Designing a nanobody against a Spo0A C-terminal domain protein

The target is a protein containing the C-terminal domain of the sporulation initiation factor Spo0A, from a Clostridiales bacterium. The binding site is a mostly helical surface bordered by loops from both ends of the chain. The binder is a 126-residue nanobody. Every structure and every change in binding described here is predicted by computation, and none is measured.

Target sequence: MHMRNSYATAVSLGGNTSKCGYSYLASSGEIIVGLGYFPRNELNEKVYKPVAAIYRTKPHLVAREIARAVEEIWEHGDRERLRDVLGHKIIDKPTPAEVMQALANYIAEGERVIM

Starting nanobody: QVQLVESGGGLVQAGDSLRLSCAASGRTSNTVFAGWFRQALGKEREFVAVIMWLAGAPYYTDSVKGRFTISRDNAKNTVYLQMNSLKPEDTAVYYCARGSYFDFDDGRRSDSFSYWGQGTQVTVSS

Here is the predicted structure of the unmutated complex.
């Protein structure tokens, strides 16, 4: 048993995958897998700052570009693929937090549940 | 349990290149960061480079940027460090490491890693 590729999963959601937010989203998911929990009240410290360090940018720009990537996935992406990654039917546009948490769980593929 | 084995060290002259390899055996599914540290004689171990195992995103200490390249081969469960334009101050024992977390704040970066290799000596003469 092994984890799914984070970047391949993020780009499989479709849309304009050349946007930097796709790389940030993939890295955020992988970081959350490593943490072992979803840092709901610590996203800036535990996710956005690490991603910003990796990509040589600022945490608020990471958050913004992730949100833009989620919007791009919703507007122009593959809704069937998004449903597969989220693990349930989609009623409304998911928030960036919901997508990051779902991506982390999808990457982990049953190794553990990230709450 | 993960076992890490470094190779590729040696004695070279300033300006030369070396490529280090670090093969892992055993279960690696819980490690999302792979990295390299080095320890010069009489010095504390210092961070060199880290890579996100799945995403492939690298991060480097300032003194090696533009000269060193970290990479990985997921299929071979191996991490590499390509060291170009080597300088005498790069002389150290180089250690590979794997972990589930990396502390991007200063200070305790080595504490973030749970698995370590035995090290390989790199000596750069002028």
């Amino acid at each position: 048993m092994h984890m799914r590729n984070s970047y391949a999963t993020a780009v499989s959601l479709g849309g304009n995958t050349s946007k930097c937010g796709y790389s940030y989203l993939a890295s955020s998911g992988e970081i959350i897998v490593g943490l072992g929990y979803f840092p709901r009240n610590e996203l800036n410290e535990k996710v956005y700052k690490p991603v910003a360090a990796i990509y040589r940018t600022k945490p608020h720009l990471v958050a913004r570009e992730i949100a833009r990537a989620v919007e791009e996935i919703w507007e122009h992406g593959d809704r069937e693929r998004l449903r597969d990654v989220l693990g349930h039917k989609i009623i409304d546009k998911p928030t960036p937090a919901e997508v990051m948490q779902a991506l982390a769980n999808y990457i982990a593929e049953g190794e553990r549940v990230i709450m | 349990q993960v076992q890490l084995v470094e190779s590729g060290g040696g004695l070279v002259q300033a300006g030369d290149s070396l490529r280090l390899s670090c093969a892992a055996s055993g279960r690696t599914s819980n490690t999302v960061f792979a990295g390299w540290f080095r320890q010069a004689l009489g010095k504390e171990r210092e961070f060199v480079a880290v890579i996100m195992w799945l995403a492939g995103a690298p991060y480097y200490t300032d003194s090696v940027k533009g000269r060193f390249t970290i990479s990985r081969d997921n299929a071979k469960n191996t991490v590499y460090l390509q060291m170009n334009s080597l300088k005498p101050e790069d002389t150290a024992v180089y250690y590979c490491a794997r972990g589930s977390y990396f502390d991007f704040d200063d200070g305790r970066r080595s504490d973030s890693f749970s698995y370590w290799g035995q090290g390989t000596q790199v000596t750069v003469s002028s």

Residues are numbered sequentially along each chain, with no antibody numbering scheme. At the start, the nanobody's CDR2 backbone hydrogen-bonds to target N5, S6 and E30, while CDR3 lies against target G34, L35, P50, A53 and I54. Each candidate makes one or more swaps in the parent, the best nanobody so far, and is compared with it.

The first candidate is Y59W, in CDR2, where the tyrosine rests against target A53. Predicted affinity falls sharply, and the model cannot place the nanobody with confidence. Tryptophan is still aromatic, but its larger ring may not fit here, and the tyrosine's hydroxyl is gone.

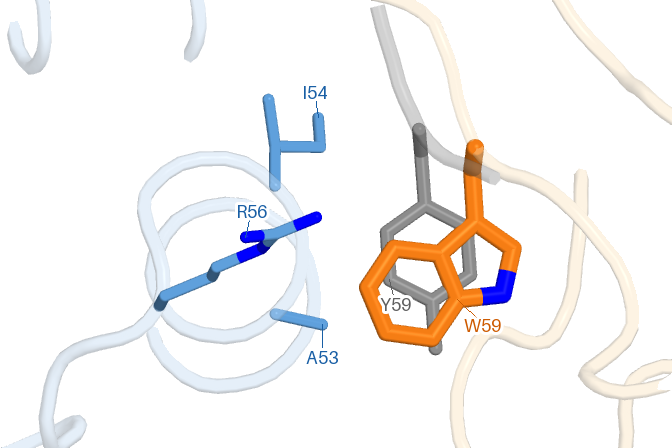
Y59W near target A53, I54 and R56, with the old side chain gray, the new one orange and target residues blue. In every panel, a dashed line is a polar contact in that particular model; the text follows the consensus of the predictions, so the two can differ.

F104L changes a CDR3 phenylalanine that lies on target P50, A53 and I54. Predicted binding is much weaker, with no reliable bound structure. These target residues form a nonpolar patch, which a flat ring probably covers better than a smaller, branched side chain.

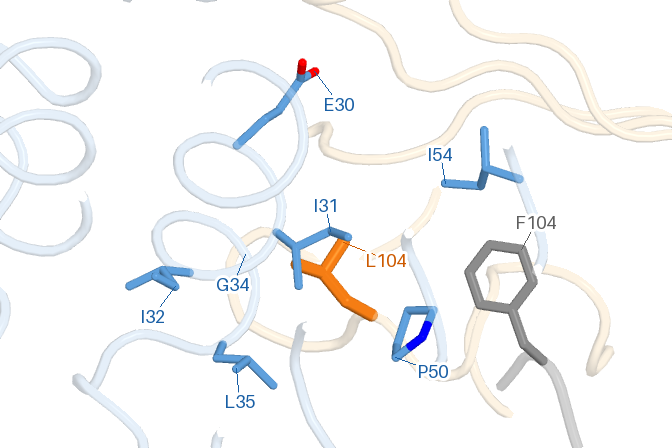
F104L overlaid on the parent's pose, with target residues including I31, L35, P50 and I54.

Next comes V32L+L54I. Binder V32, in CDR1, touches target M3, E30 and G34. Binder L54, in CDR2, touches target M3, N5 and E30, and its backbone hydrogen-bonds to the last two. The candidate scores far below the parent, and its placement is uncertain. Both swaps keep the side chain nonpolar, which points to shape, though either could be responsible.

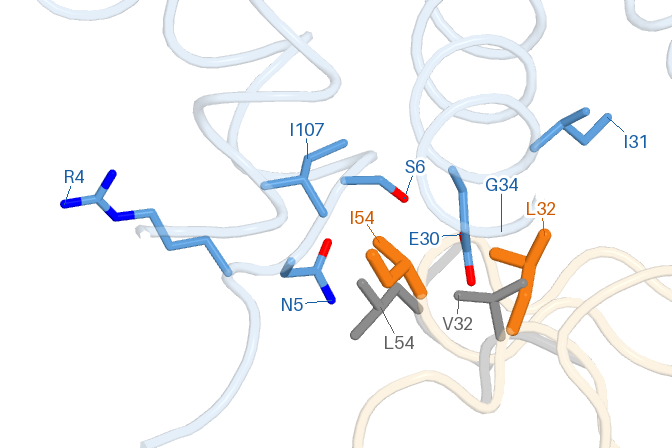
V32L+L54I overlaid on the parent's pose, with target residues including N5, S6, E30 and G34.

In S29G+F104S, the CDR1 serine only grazes target M1, M3 and E111, while the phenylalanine covers the patch around target P50. Predicted affinity drops steeply, and no dependable complex emerges. Replacing the ring with a small polar group is the likelier cause, given the leucine result, but glycine could also loosen CDR1.

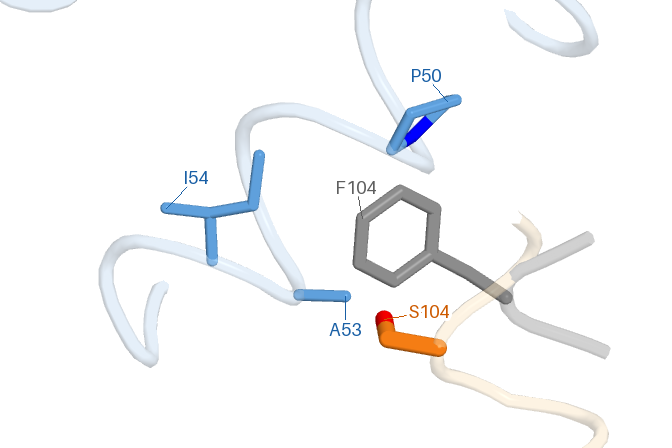
F104S overlaid on the parent's pose, beside target P50, A53 and I54.

S100N+S110D makes two changes in CDR3. Binder S100 sits against target G34, and binder S110 has no lasting contact with the target. Predicted binding is stronger, and this candidate becomes the parent. The new asparagine still meets target G34, and the aspartate makes no steady contact with the target. The contacts do not explain the gain, and neither swap can be credited alone.

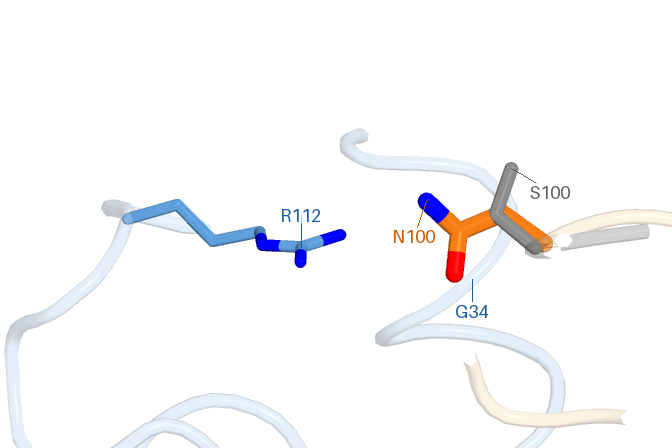
S100N with target G34 and R112.

L54I is now tried by itself, replacing the leucine that lies on target M3, N5 and E30. Predicted affinity falls a long way, and the model finds no convincing arrangement. This swap is therefore damaging without V32L. Isoleucine branches right next to the backbone, which may disturb the geometry needed for hydrogen bonds to target N5 and E30.

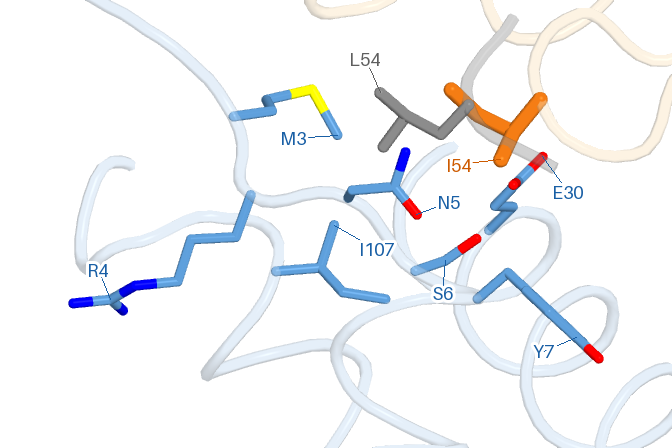
L54I among target residues including M3, N5, S6 and E30.

N30P+F104Y alters both CDR1 and CDR3. Binder N30 hydrogen-bonds to target E111, and binder F104 occupies the nonpolar patch. The candidate scores below the parent. The proline touches target M1, M3 and E111 and makes a backbone hydrogen bond to target R112, while the tyrosine keeps the phenylalanine's contacts. In CDR2, however, M52 loses target I31 and A57 loses target Y55. The nanobody may have shifted, trading central packing for contacts at the edge, through either swap.

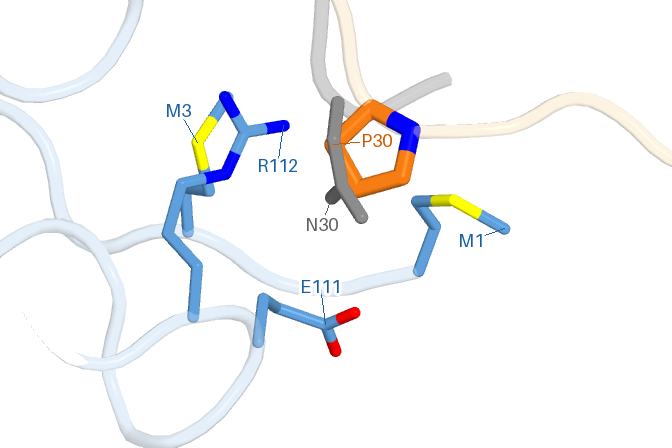
N30P with target M1, M3, E111 and R112.

D103N replaces a CDR3 aspartate that makes no steady contact with the target. Predicted affinity rises, and the swap joins S100N+S110D in the parent. The asparagine makes no steady contact either, so the interface offers no direct explanation. Removing a charge while keeping the size may help the loop hold its shape.

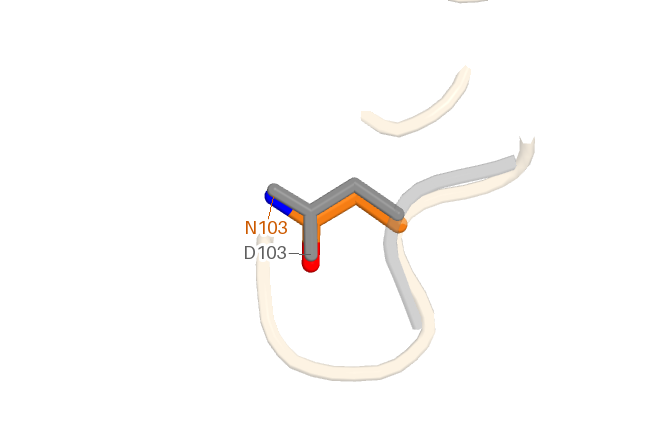
D103N, with no target residue near enough to be drawn.

L54Y returns to the CDR2 leucine, which in this parent touches target M3 and E30 and bonds through its backbone to target N5 and E30. Predicted binding is far weaker, and the binding mode is unresolved. Together with the isoleucine result, this suggests a snug space that accepts neither branching beside the backbone nor a bulky ring.

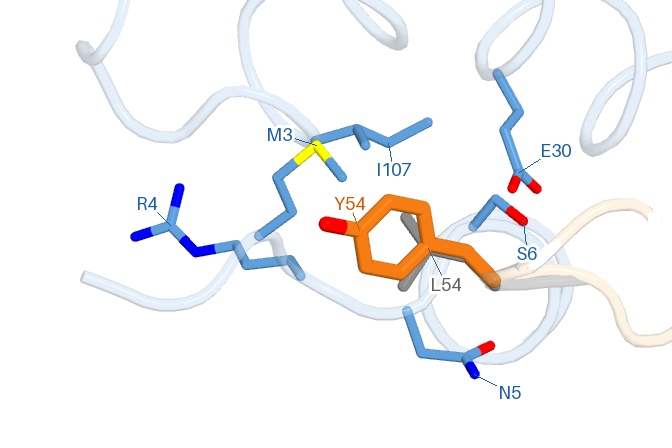
L54Y overlaid on the parent's pose, with target residues including M3, N5, S6 and E30.

The next candidate is N30D+M52E. Binder N30 now only brushes target E111 and R112, whereas M52, in CDR2, nestles against target S27, E30, I31 and I54. The candidate scores far below the parent and has no trustworthy placement. Each swap puts a negative charge near a target glutamate. Position 52 looks the more costly, since the charge would also lie against isoleucines, but the two effects are not separated.

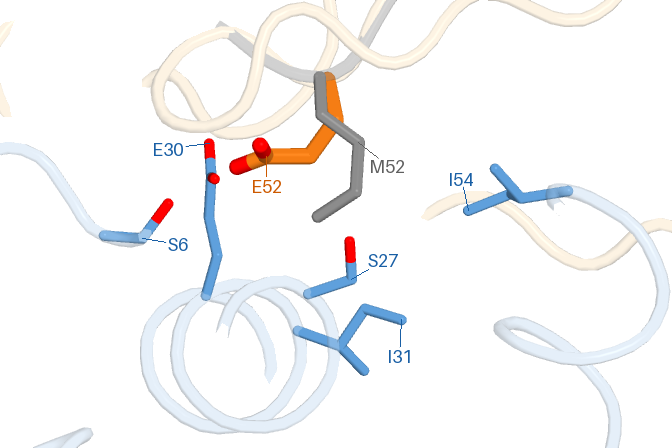
M52E overlaid on the parent's pose, with target S6, S27, E30, I31 and I54.

F104Y+D105E changes neighbors in CDR3. The phenylalanine lies on target P50, A53 and I54, and the aspartate makes only glancing contact with target K49. Predicted affinity falls heavily, leaving the complex ill defined. Tyrosine stayed on the patch in N30P+F104Y, so the longer acid may contribute here, although the parent and the partner swap both differ.

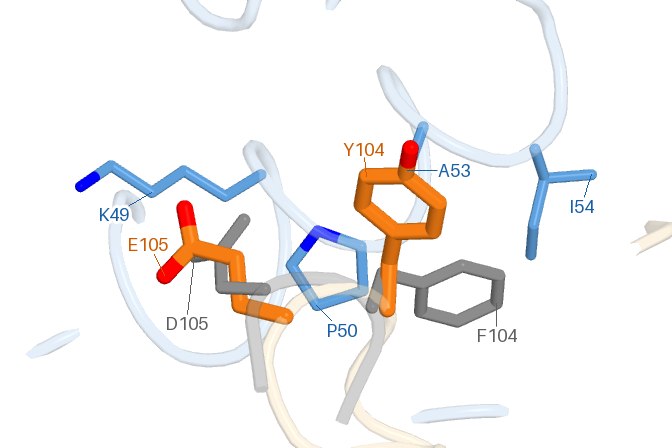
F104Y+D105E beside target K49, P50, A53 and I54.

T31A shortens a CDR1 threonine that lightly touches target M3. Predicted binding is weaker. The alanine has no consistent contact with the target. So faint a lost contact is a thin explanation, and the threonine may also support the shape of its loop.

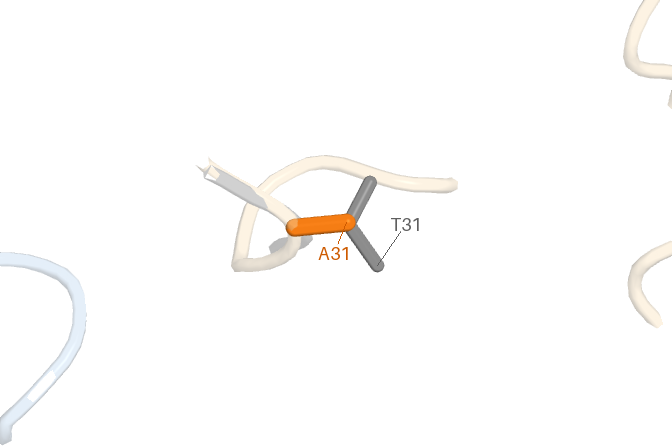
T31A, with no target residue within drawing range.

D105W replaces the CDR3 aspartate at the fringe of target K49. The result scores far below the parent, and the model settles on no clear complex. Both replacements tried here are larger than aspartate, so space beside the binder's F104 may be limited, or the short acid may help organize the loop. Light contact does not mean that a position is free to change.

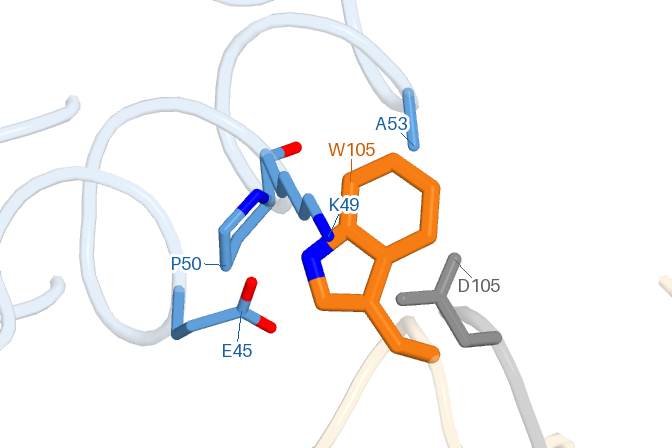
D105W with target E45, K49, P50 and A53.

F104L is tried again in the current parent, where the ring still covers target P50, A53 and I54. Predicted affinity falls sharply, again without a reliable bound structure. The other CDR3 changes do not compensate, which strengthens the inference that this patch needs an aromatic ring.

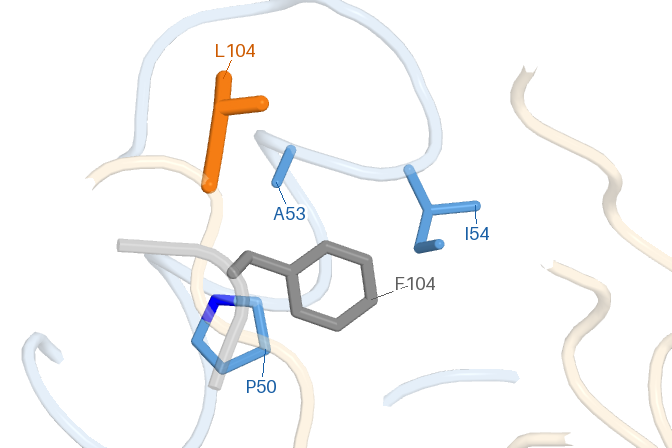
F104L beside target P50, A53 and I54.

In V32K+A55Y, the CDR1 valine lies against target E30 and G34, and the backbone of the CDR2 alanine hydrogen-bonds to target S6 and E30. Predicted binding is much weaker, and the nanobody's position is uncertain. Lysine might pair with target E30, but both swaps add bulk where the chains approach closely. Either could push the hydrogen-bonding partners apart.

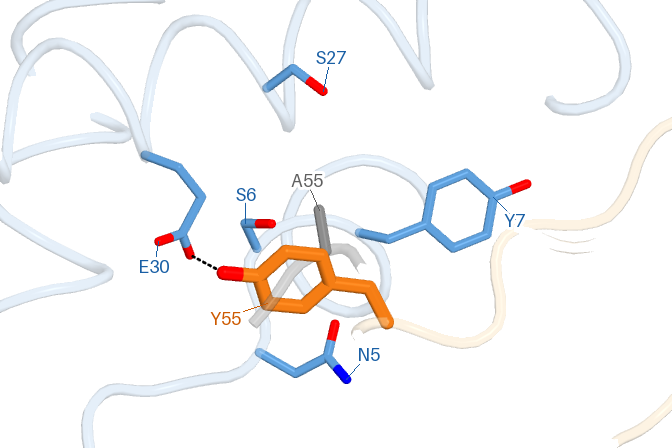
A55Y overlaid on the parent's pose, with target N5, S6, Y7, S27 and E30.

N100D changes the CDR3 asparagine that rests on target G34. Predicted affinity drops a great deal. The aspartate keeps that contact, yet CDR2 loses backbone hydrogen bonds from its W53 to target E30, its L54 to target N5, and its A55 to target S6. Aspartate and asparagine are nearly the same size, and neutral serine is also tolerated here, so charge is the likely problem. An acid pressed against the target helix may displace the nanobody enough to disrupt another loop.

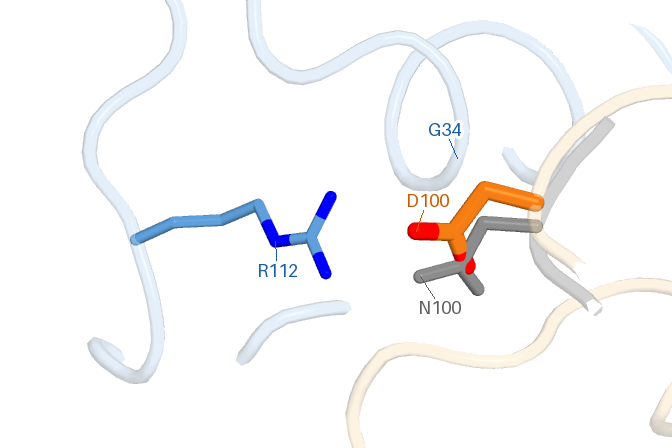
N100D with target G34 and R112.

M52L replaces the CDR2 methionine that meets target S27, E30, I31 and I54. Predicted binding is much stronger, and the swap is kept. Leucine holds all of these contacts, and binder Y59 now also reaches target I54. Being nonpolar like methionine but shorter and less flexible, leucine probably fits the target isoleucines more neatly and lets the neighboring tyrosine settle closer.

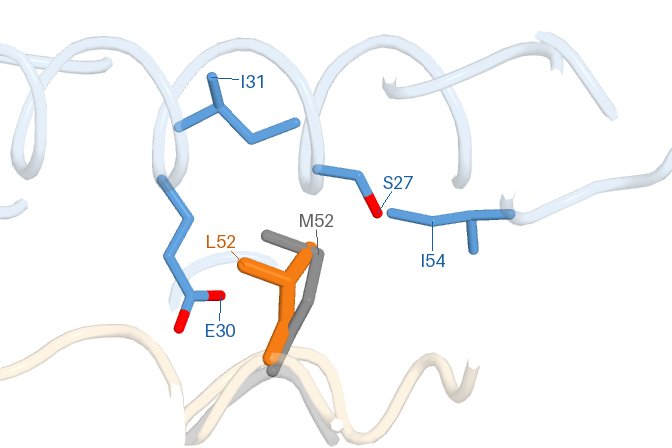
M52L with target S27, E30, I31 and I54.

The best design overall is thus M52L+S100N+D103N+S110D. It scores far above the starting nanobody, and its interface is predicted with confidence.

Final nanobody: QVQLVESGGGLVQAGDSLRLSCAASGRTSNTVFAGWFRQALGKEREFVAVILWLAGAPYYTDSVKGRFTISRDNAKNTVYLQMNSLKPEDTAVYYCARGNYFNFDDGRRDDSFSYWGQGTQVTVSS

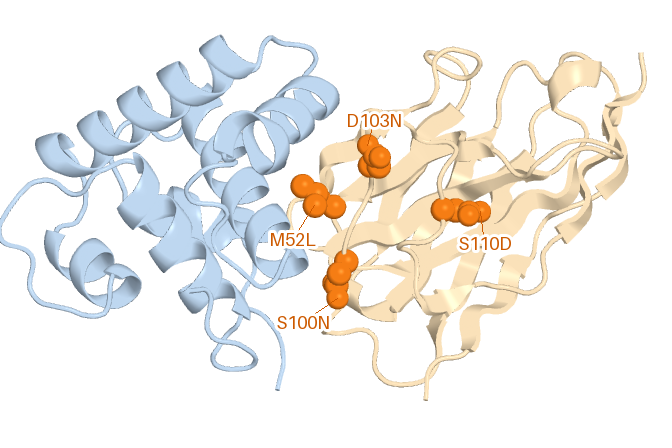
The final complex, with the target pale blue, the nanobody pale orange and the side chains that differ from the start as orange spheres.

The predictions favor a binder that presents the backbone of residues 53 to 55 to target N5, S6 and E30, with leucine at binder position 54 and the small alanine retained at 55. They favor leucine at binder position 52, against target I31 and I54, tyrosine at 59, against target A53 and I54, and phenylalanine at 104, over the patch around target P50. Binder V32 and a neutral residue at 100 meet target G34, while binder Y101, never varied, covers target L35. At the edges of the binder, the predictions prefer threonine at 31, asparagine at 103 and aspartate at 105, even though that aspartate ends up near the like charge of target E45.

On the binder, the predictions argue against isoleucine or tyrosine at 54, tryptophan at 59 or 105, loss of the ring at 104, and a negative charge at 100. With less certainty, because the swaps came in pairs, they also disfavor an acid at 52 and added bulk at 32 or 55.